Side-chain changes in a nanobody designed against a bdelloid glutamine amidotransferase domain

The target was a glutamine amidotransferase domain-containing protein from Bdelloidea.

Target sequence: MLTKGSTSIMDNCMGYDFATEITFMPNATDSRLFGKNAPKSVLKYLQEEPVTANFHNYCMRPENFTADLTLSNFYKILSISEDLENKTFISTIESQKYPIFGVQWHPEKNGFEWRPNTTIPHSKNAVTVMQYMANFFTDQGKFISLLFFQ

Starting nanobody, numbered sequentially along the chain rather than by an antibody scheme: QVQLVESGGGSVQAGGSLRLSCAASGSIFSIRIMGWFRQAPGKEREGVAALLTYAGSTYYADSVKGRFTVSLDNAKNTVYLQMNSLKPEDTALYYCAASVYYTKRFFNEDYIKYWGQGTQVTVSA

Backbone model:
Amino acid sequence: MLTKGSTSIMDNCMGYDFATEITFMPNATDSRLFGKNAPKSVLKYLQEEPVTANFHNYCMRPENFTADLTLSNFYKILSISEDLENKTFISTIESQKYPIFGVQWHPEKNGFEWRPNTTIPHSKNAVTVMQYMANFFTDQGKFISLLFFQ
Amino acid sequence: QVQLVESGGGSVQAGGSLRLSCAASGSIFSIRIMGWFRQAPGKEREGVAALLTYAGSTYYADSVKGRFTVSLDNAKNTVYLQMNSLKPEDTALYYCAASVYYTKRFFNEDYIKYWGQGTQVTVSA
């Protein structure tokens, strides 16, 4: 389940229609999303290439997240990016306890949304990142189903 | 869909100054980074200066820091490269470049979508 942030912690940001890299937090390699089963190539592409498409006018800033103990006790920040005004925003989060993940970026657009006059990344590496994200979220559904059968 | 036209190149003696201009036209709202590259005879093309079009932040190659200044005139959609204290090793074909990506790798040519035709700068000893 993706948790919606409250409007009190979301700032206006210049986040509409751009592709950028992400910066991993030190703990990201211990996460379920970006840990042992994530291909090193996917992690490299995310850090080094502008493969994350952003289409948002509001951002969660790290300082606002940290100040909200309900959010920071439930989620950990996995990655950050900079908006078009070069201000930091949270790009990826994961629940501390549950298989719940949040992304500000749109991995699904890389392979499926070809629109003129947008900056959606369609490179081979951008599609590889999209495929990893899709496969990961699909596998989480199968994993949850197996737990219910126990 | 974006055209970039450079001007302002020429010959100058060492220690002199030149100002390059790059006028952008077309669907320019998609441009996130504008900058300048150069290619000296017999060398690979290299990044010189970059500007984030929304934030206004500027970045420079080490070889030109303190001597070159990149700037943007939003009203004219024109990027400038003010080159001061020119040296013979600054002699090159200078290209205006634009990226639609908001990348930290602003001197990586793989992310440049639009190039100008180039303008020659020659610095004599």

All structures and binding outcomes described here were predicted by computation, and none was measured.

The first candidate combined p.Ala55Arg in CDR2 with p.Tyr111Ser in CDR3 and was expected to reduce affinity greatly relative to the starting design. Binder Ala55 had lain against target Glu85 and shared a backbone hydrogen bond with target Leu84, while binder Tyr111 had rested on target Pro50. The variant could not be placed reliably. Crowding by arginine or loss of the aromatic ring may have been responsible, and the starting design remained the current lead.

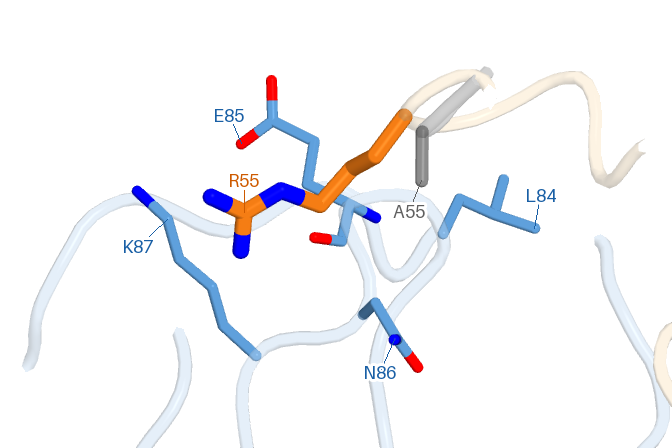
The p.Ala55Arg change laid onto the earlier pose near target Leu84, Glu85, Asn86 and Lys87, with the old side chain gray, the new one orange and target residues blue. These views use one predicted model apiece and draw its polar contacts as dashes; the text goes by what most predictions agree on, which may be fewer bonds.

A large reduction in affinity was also predicted for p.Ser57Ile in CDR2. Binder Ser57 had only grazed target Asn86, yet its replacement left no dependable model of the complex. So slight a contact hardly explained the result, although a branched hydrocarbon may fit poorly beside a polar amide.

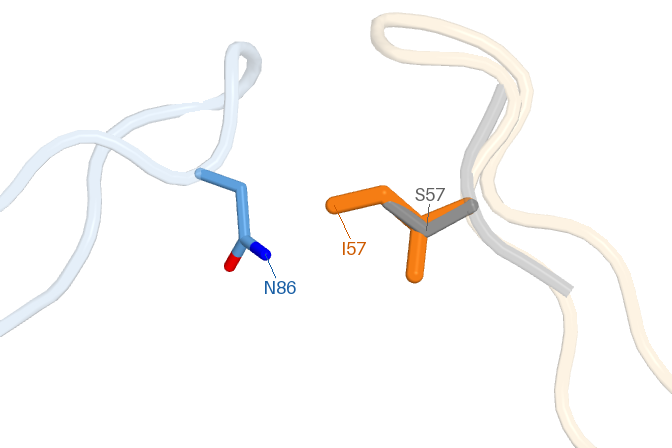
The p.Ser57Ile change laid onto the earlier pose beside target Asn86.

The next candidate, p.Ser57Tyr with p.Tyr101Pro, was expected to reduce affinity sharply. The CDR3 residue Tyr101 had contacted target Ala19, Pro50 and Pro121, and the variant's position was uncertain. Proline removed a broad ring and constrained the loop backbone, while tyrosine added bulk near target Asn86; either could have done the damage.

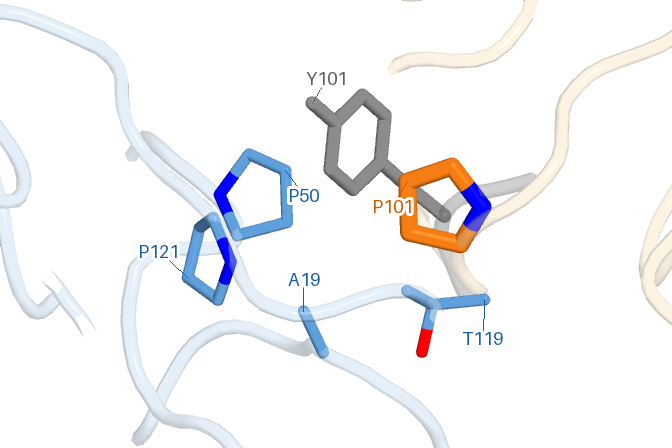
The p.Tyr101Pro change laid onto the earlier pose among target Ala19, Pro50, Thr119 and Pro121.

Together, p.Tyr102Lys and p.Thr103Ser in CDR3 were expected to enhance affinity, and this candidate became the current lead. Binder Lys102 kept the tyrosine's backbone hydrogen bonds to target Ala19 and Thr20, its packing against Phe18, Asp83 and Leu84, and a hydrogen bond to Asn86. It gave up packing with target Thr20 and Glu82 and bonds to the backbone of Asp83 and Asn86. Binder Ser103, like threonine, bonded to target Glu21 and touched Pro50. A positive charge near target Glu82 and Asp83 plausibly helped, but the changes were not tested separately.

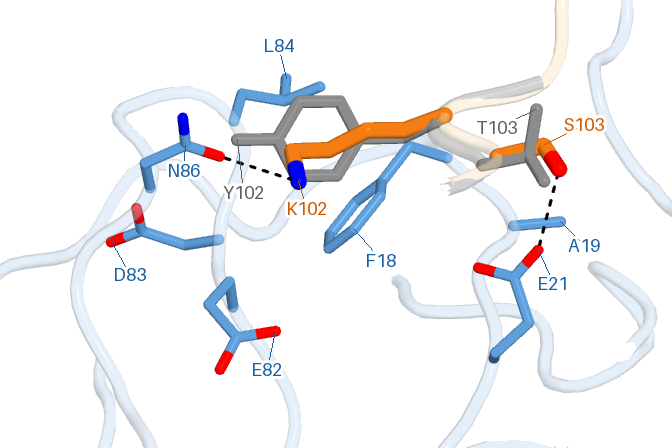
The p.Tyr102Lys and p.Thr103Ser changes with target Phe18, Ala19, Glu21, Glu82, Asp83, Leu84 and Asn86.

With p.Tyr54Trp in CDR2, predicted affinity was essentially unchanged. Tryptophan covered target Met14 and Leu84 as tyrosine had, and binder Ala55 gained contact with target Asn86. This hydrophobic patch apparently accepted either ring without rewarding the larger one, so the current lead kept tyrosine.

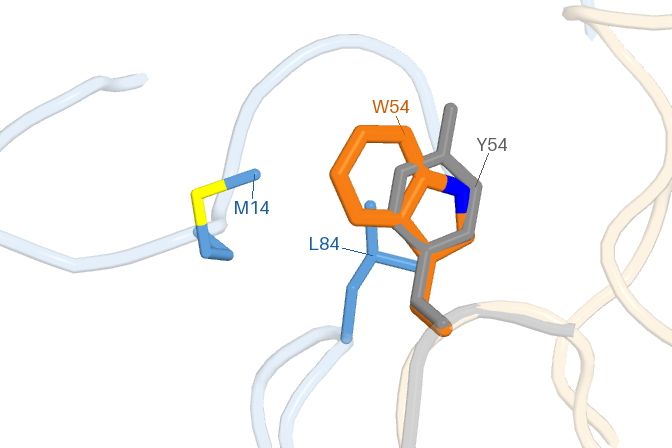
The p.Tyr54Trp change beside target Met14 and Leu84.

The single change p.Tyr111Phe was expected to enhance affinity and was carried forward. Both rings lay against target Glu49 and Pro50, while packing was lost between binder Arg32 and target Leu84 and between binder Val100 and target Thr119. The contacts did not account for the gain. One possibility was that the hydroxyl cost more to remove from water than it recovered at the interface.

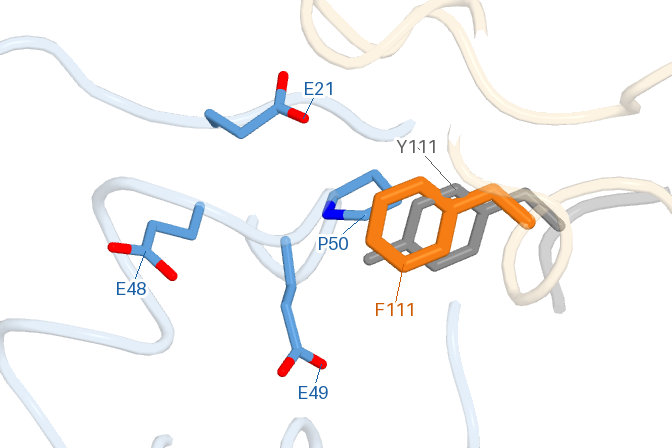
The p.Tyr111Phe change near target Glu21, Glu48, Glu49 and Pro50.

Pairing p.Lys102Val with the reversion p.Phe111Tyr was expected to reduce affinity substantially. Binder Val102 retained the backbone bonds and contact with target Phe18 but no longer reached Asp83, Leu84 or Asn86. New contacts, a hydrogen bond from binder Tyr111 to target Glu49 and packing of binder Tyr101 against target Ala19, did not compensate. Valine was probably too short for the site, though the reversion may have shared the blame.

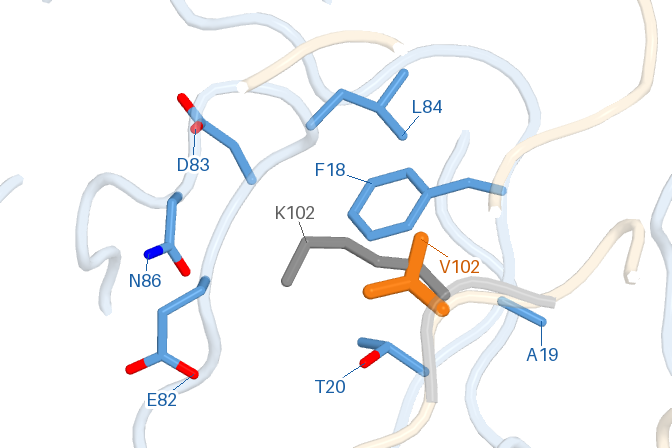
The p.Lys102Val change with target Phe18, Ala19, Thr20, Glu82, Asp83, Leu84 and Asn86.

In CDR1, p.Arg32Met brought a large fall in expected affinity. Binder Arg32 had formed a salt bridge with target Asp17 and a hydrogen bond to its backbone, and without it no credible binding arrangement emerged. Methionine is long but uncharged and cannot donate a side-chain hydrogen bond, which suggested that these polar links helped anchor the nanobody.

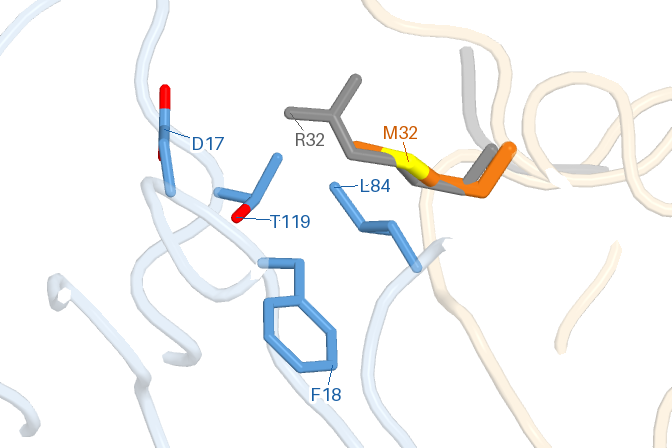
The p.Arg32Met change near target Asp17, Phe18, Leu84 and Thr119.

A candidate carrying p.Arg32Lys and p.Tyr101Pro was likewise expected to reduce affinity greatly. Its placement was unreliable, whereas in the current lead binder Arg32 engaged target Asp17 and binder Tyr101 lay against target Pro50 and Pro121. Lysine kept the charge but lacked arginine's flat array of hydrogen-bond donors. Because the proline had already appeared in a poorly ranked candidate, lysine could not be judged on its own.

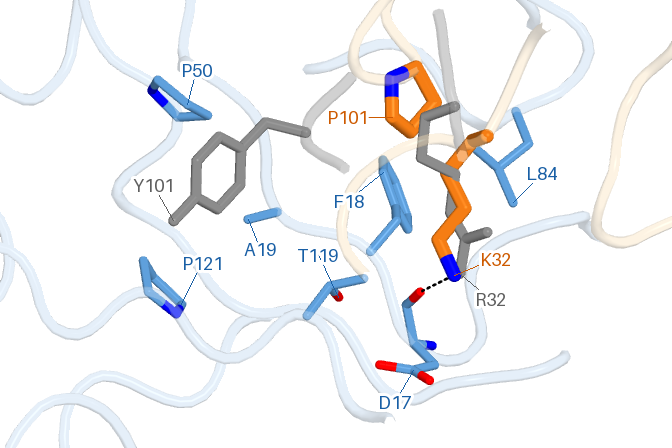
The p.Arg32Lys and p.Tyr101Pro changes among target Asp17, Phe18, Ala19, Pro50, Leu84, Thr119 and Pro121.

For p.Leu52Ser in CDR2 with p.Ser103His, the prediction was a steep reduction in affinity. Binder His103 still touched target Pro50 but lost serine's hydrogen bond to Glu21, and binder Arg32 lost its salt bridge with target Asp17. Binder position 52 merely exchanged a faint contact with target Asn86 for one with Leu84. A small hydroxyl group may suit the space beside target Glu21 better than an imidazole, although neither change was isolated.

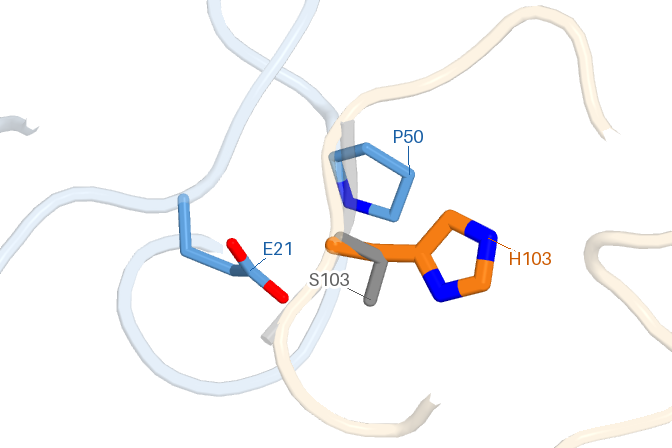
The p.Ser103His change beside target Glu21 and Pro50.

On its own, p.Tyr101Met was expected to reduce affinity severely. The binder's tyrosine had lain against target Pro50 and Pro121, and the methionine variant gave no trustworthy complex. Aromatic faces stack well against proline rings, so a flexible hydrophobic chain was probably an inadequate substitute. This reading also fitted both candidates containing p.Tyr101Pro.

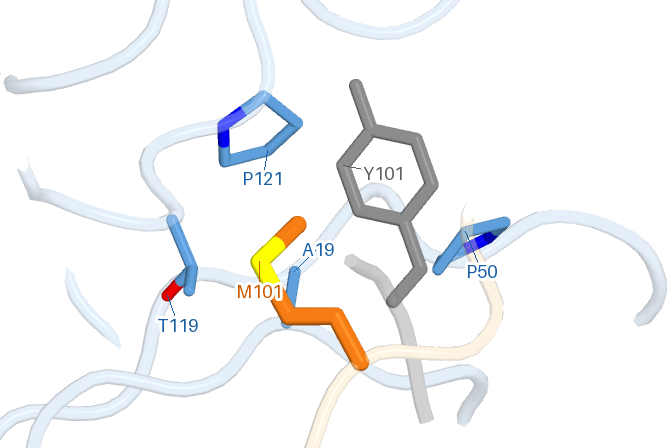
The p.Tyr101Met change near target Ala19, Pro50, Thr119 and Pro121.

The combination of p.Val100Leu and p.Lys102Val in CDR3 was predicted to reduce affinity by a wide margin. Binder Leu100 met target Thr119 more fully than valine had, and binder Tyr101 gained contact with target Ala19. Binder Val102, however, again fell short of target Asp83, Leu84 and Asn86. The recurrence pointed toward the shortened side chain at 102, without clearing the leucine.

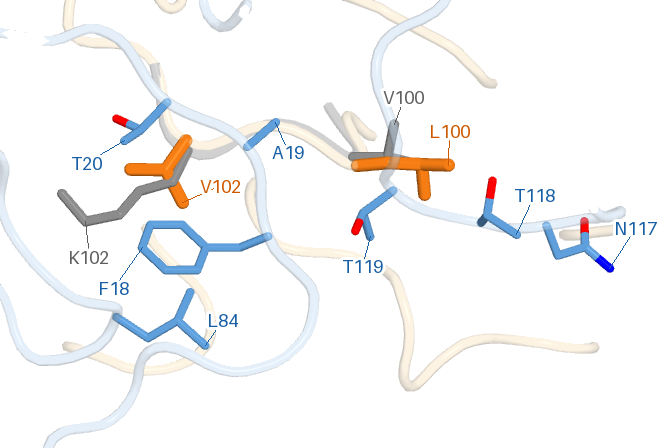
The p.Lys102Val and p.Val100Leu changes with target Phe18, Ala19, Thr20, Leu84, Asn117, Thr118 and Thr119.

Introducing p.Ser30His in CDR1 and p.Phe106Pro in CDR3 was expected to enhance affinity, and both entered the current lead. Whereas binder Ser30 had only brushed target Thr119, histidine lay against Asn117 and Thr119 and hydrogen-bonded to Asp17 and the backbone of Asn117. Binder Arg105 gained a bond to the backbone of target Gln47, while binder Arg32 lost its salt bridge with target Asp17. Neither residue at binder position 106 touched the target consistently. Histidine offered the more visible explanation, but proline may have helped by shaping the loop.

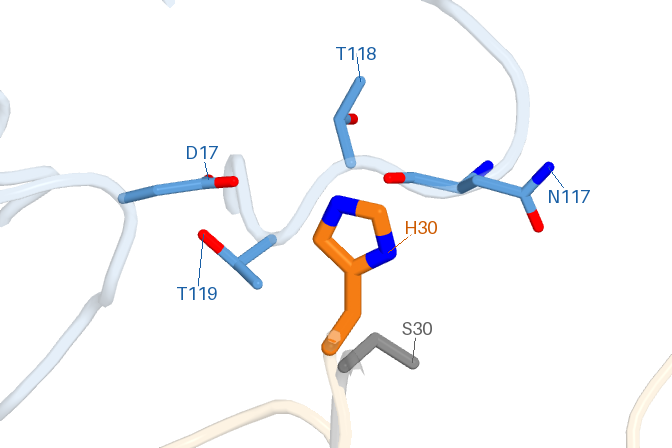
The p.Ser30His change among target Asp17, Asn117, Thr118 and Thr119.

The changes p.Ala55Ser and p.Phe111Tyr were together expected to reduce affinity. Binder Ser55 preserved contact with target Glu85, and binder Tyr111 with target Glu49 and Pro50, but binder Arg105 lost its bond to target Gln47. The result agreed with the earlier preference for phenylalanine at 111, although serine could also have contributed.

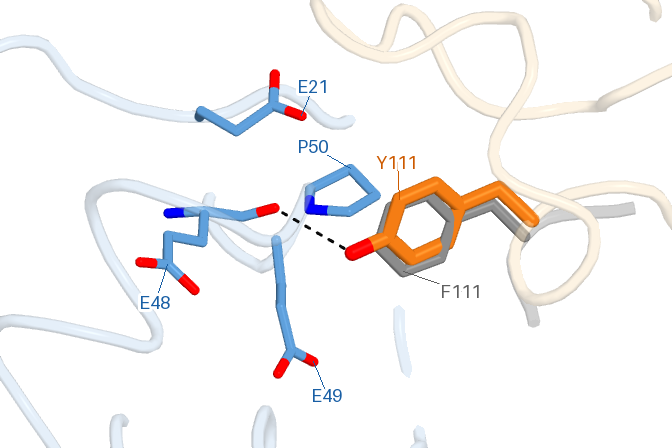
The p.Phe111Tyr change near target Glu21, Glu48, Glu49 and Pro50.

Little difference in affinity was expected from p.Ser27Asp in CDR1. Binder Ser27 had scarcely reached target Asn117, whereas aspartate lay against it and formed a hydrogen bond. The cost of shedding water from a carboxylate may have cancelled that benefit, and the change was not retained.

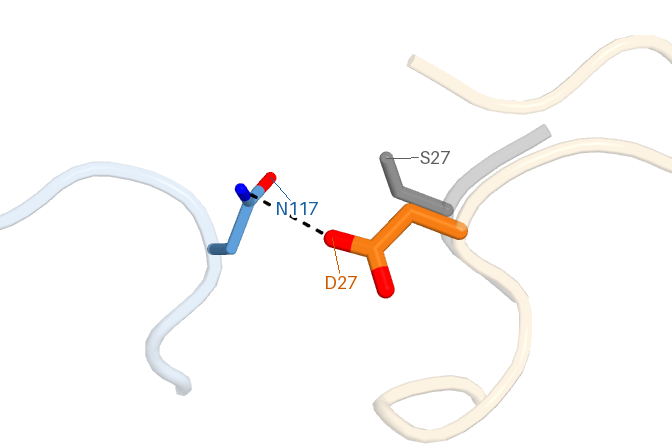
The p.Ser27Asp change beside target Asn117.

A reduction in affinity was predicted for p.Ser27Thr with p.Val100Tyr. Binder Thr27 made no persistent target contact, and binder Tyr100 touched target Thr119 just as valine had. Nearby, binder Tyr101 gained contact with target Ala19 and binder Ser103 lost contact with target Pro50. The bulkier residue at 100 may have nudged CDR3 out of position, but its effect could not be separated from the threonine's.

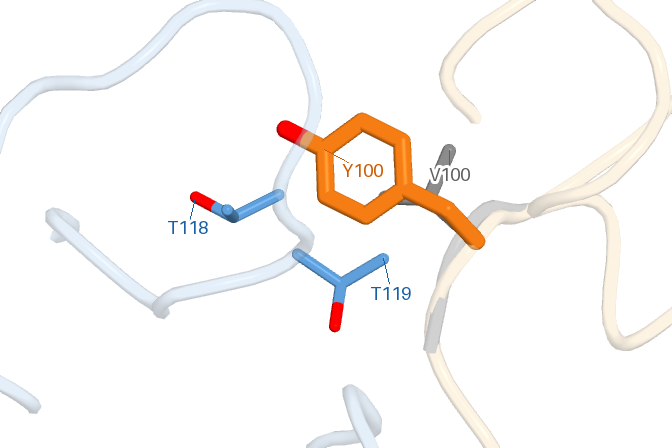
The p.Val100Tyr change beside target Thr118 and Thr119.

Combining p.Ala55Ser with p.Tyr101Phe was expected to leave affinity about the same, and neither was adopted. Binder Phe101 preserved the contacts with target Pro50 and Pro121, and binder Ser55 that with target Glu85. Target Asp17 regained its salt bridge with binder Arg32 but lost its bond to binder His30. Barring offsetting effects, the ring mattered more than the hydroxyl at 101, and serine was tolerated at 55, making p.Phe111Tyr the likelier liability in their earlier pairing.

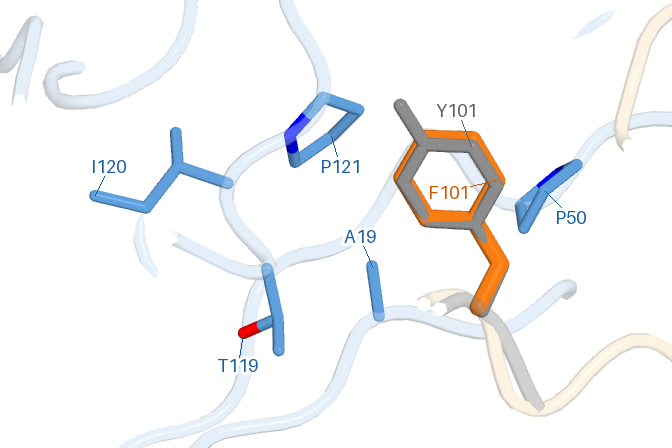
The p.Tyr101Phe change among target Ala19, Pro50, Thr119, Ile120 and Pro121.

The candidate with p.Phe29Ser in CDR1 and p.Leu52Gln in CDR2 was expected to enhance affinity and became the current lead. Binder Gln52 hydrogen-bonded to target Asn86, which leucine had only skimmed. Binder Arg32 recovered its salt bridge with target Asp17, and binder Lys102 gained a bond to the backbone of target Asp83. An amide long enough to reach target Asn86 was a plausible cause, since serine at 52 had made no such bond. Binder position 29 had no stable target contact before or after, but an indirect effect remained possible.

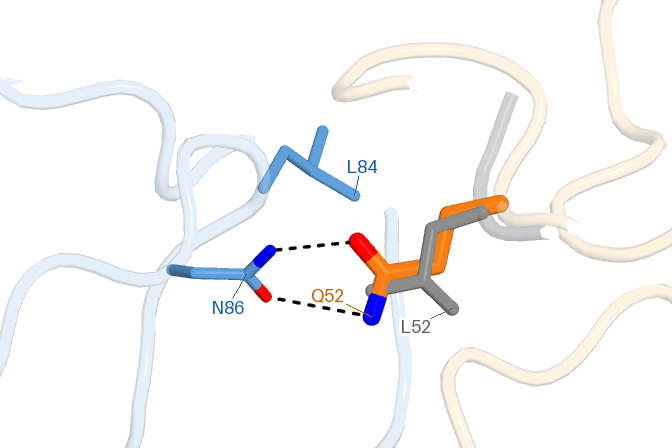
The p.Leu52Gln change near target Leu84 and Asn86.

This candidate was the best overall, with a confidently modelled interface and a predicted affinity far above that of the starting design. It carried p.Phe29Ser, p.Ser30His, p.Leu52Gln, p.Tyr102Lys, p.Thr103Ser, p.Phe106Pro and p.Tyr111Phe.

Final nanobody sequence: QVQLVESGGGSVQAGGSLRLSCAASGSISHIRIMGWFRQAPGKEREGVAALQTYAGSTYYADSVKGRFTVSLDNAKNTVYLQMNSLKPEDTALYYCAASVYKSKRPFNEDFIKYWGQGTQVTVSA

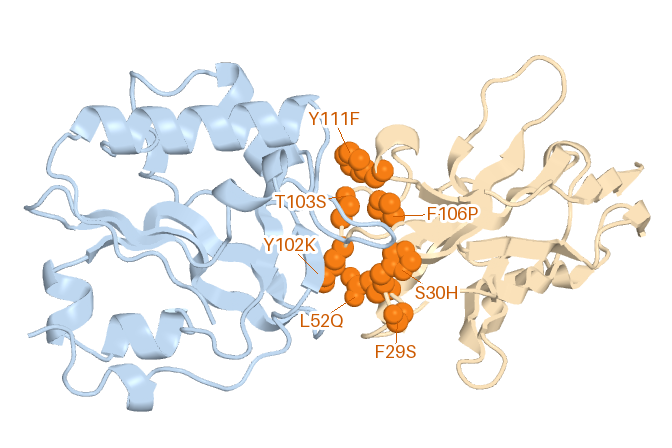
The whole final complex, with the target pale blue, the binder pale orange and side chains that differ from the start shown as orange spheres.

Against this target, the predictions favored a CDR3 that laid its backbone along target Ala19 to Glu21, through binder positions 102 and 104. Position 102 called for a long side chain with a polar tip: the final lysine spanned target Phe18, Asp83 and Leu84, bonded to Asn86 and formed a salt bridge with Glu82. The binder was also best served by an aromatic ring at 101 against target Pro50 and Pro121, a small hydroxyl-bearing residue at 103 for target Glu21, and phenylalanine at 111 against target Glu49 and Pro50. Binder Lys104 and Arg105, which were never varied, extended the interface to target Thr23, Gln47 and Glu48.

In the binder's other loops, the predictions favored arginine at 32 for target Asp17, an aromatic residue at 54 over target Met14 and Leu84, and polar partners for target Asn86, supplied in the final model by Gln52 and Ser57. Histidine at 30, beside target Asn117, was also favored, although like Gln52 it arrived with a second change. The clearest things to avoid in the binder were removing the charge at 32, losing the ring at 101 and placing isoleucine at 57. Valine at 102, histidine at 103, arginine at 55 and larger residues at 100 were disfavored less certainly, having been tried only in combination. Added bulk or an extra hydrogen bond did not in itself ensure higher predicted affinity.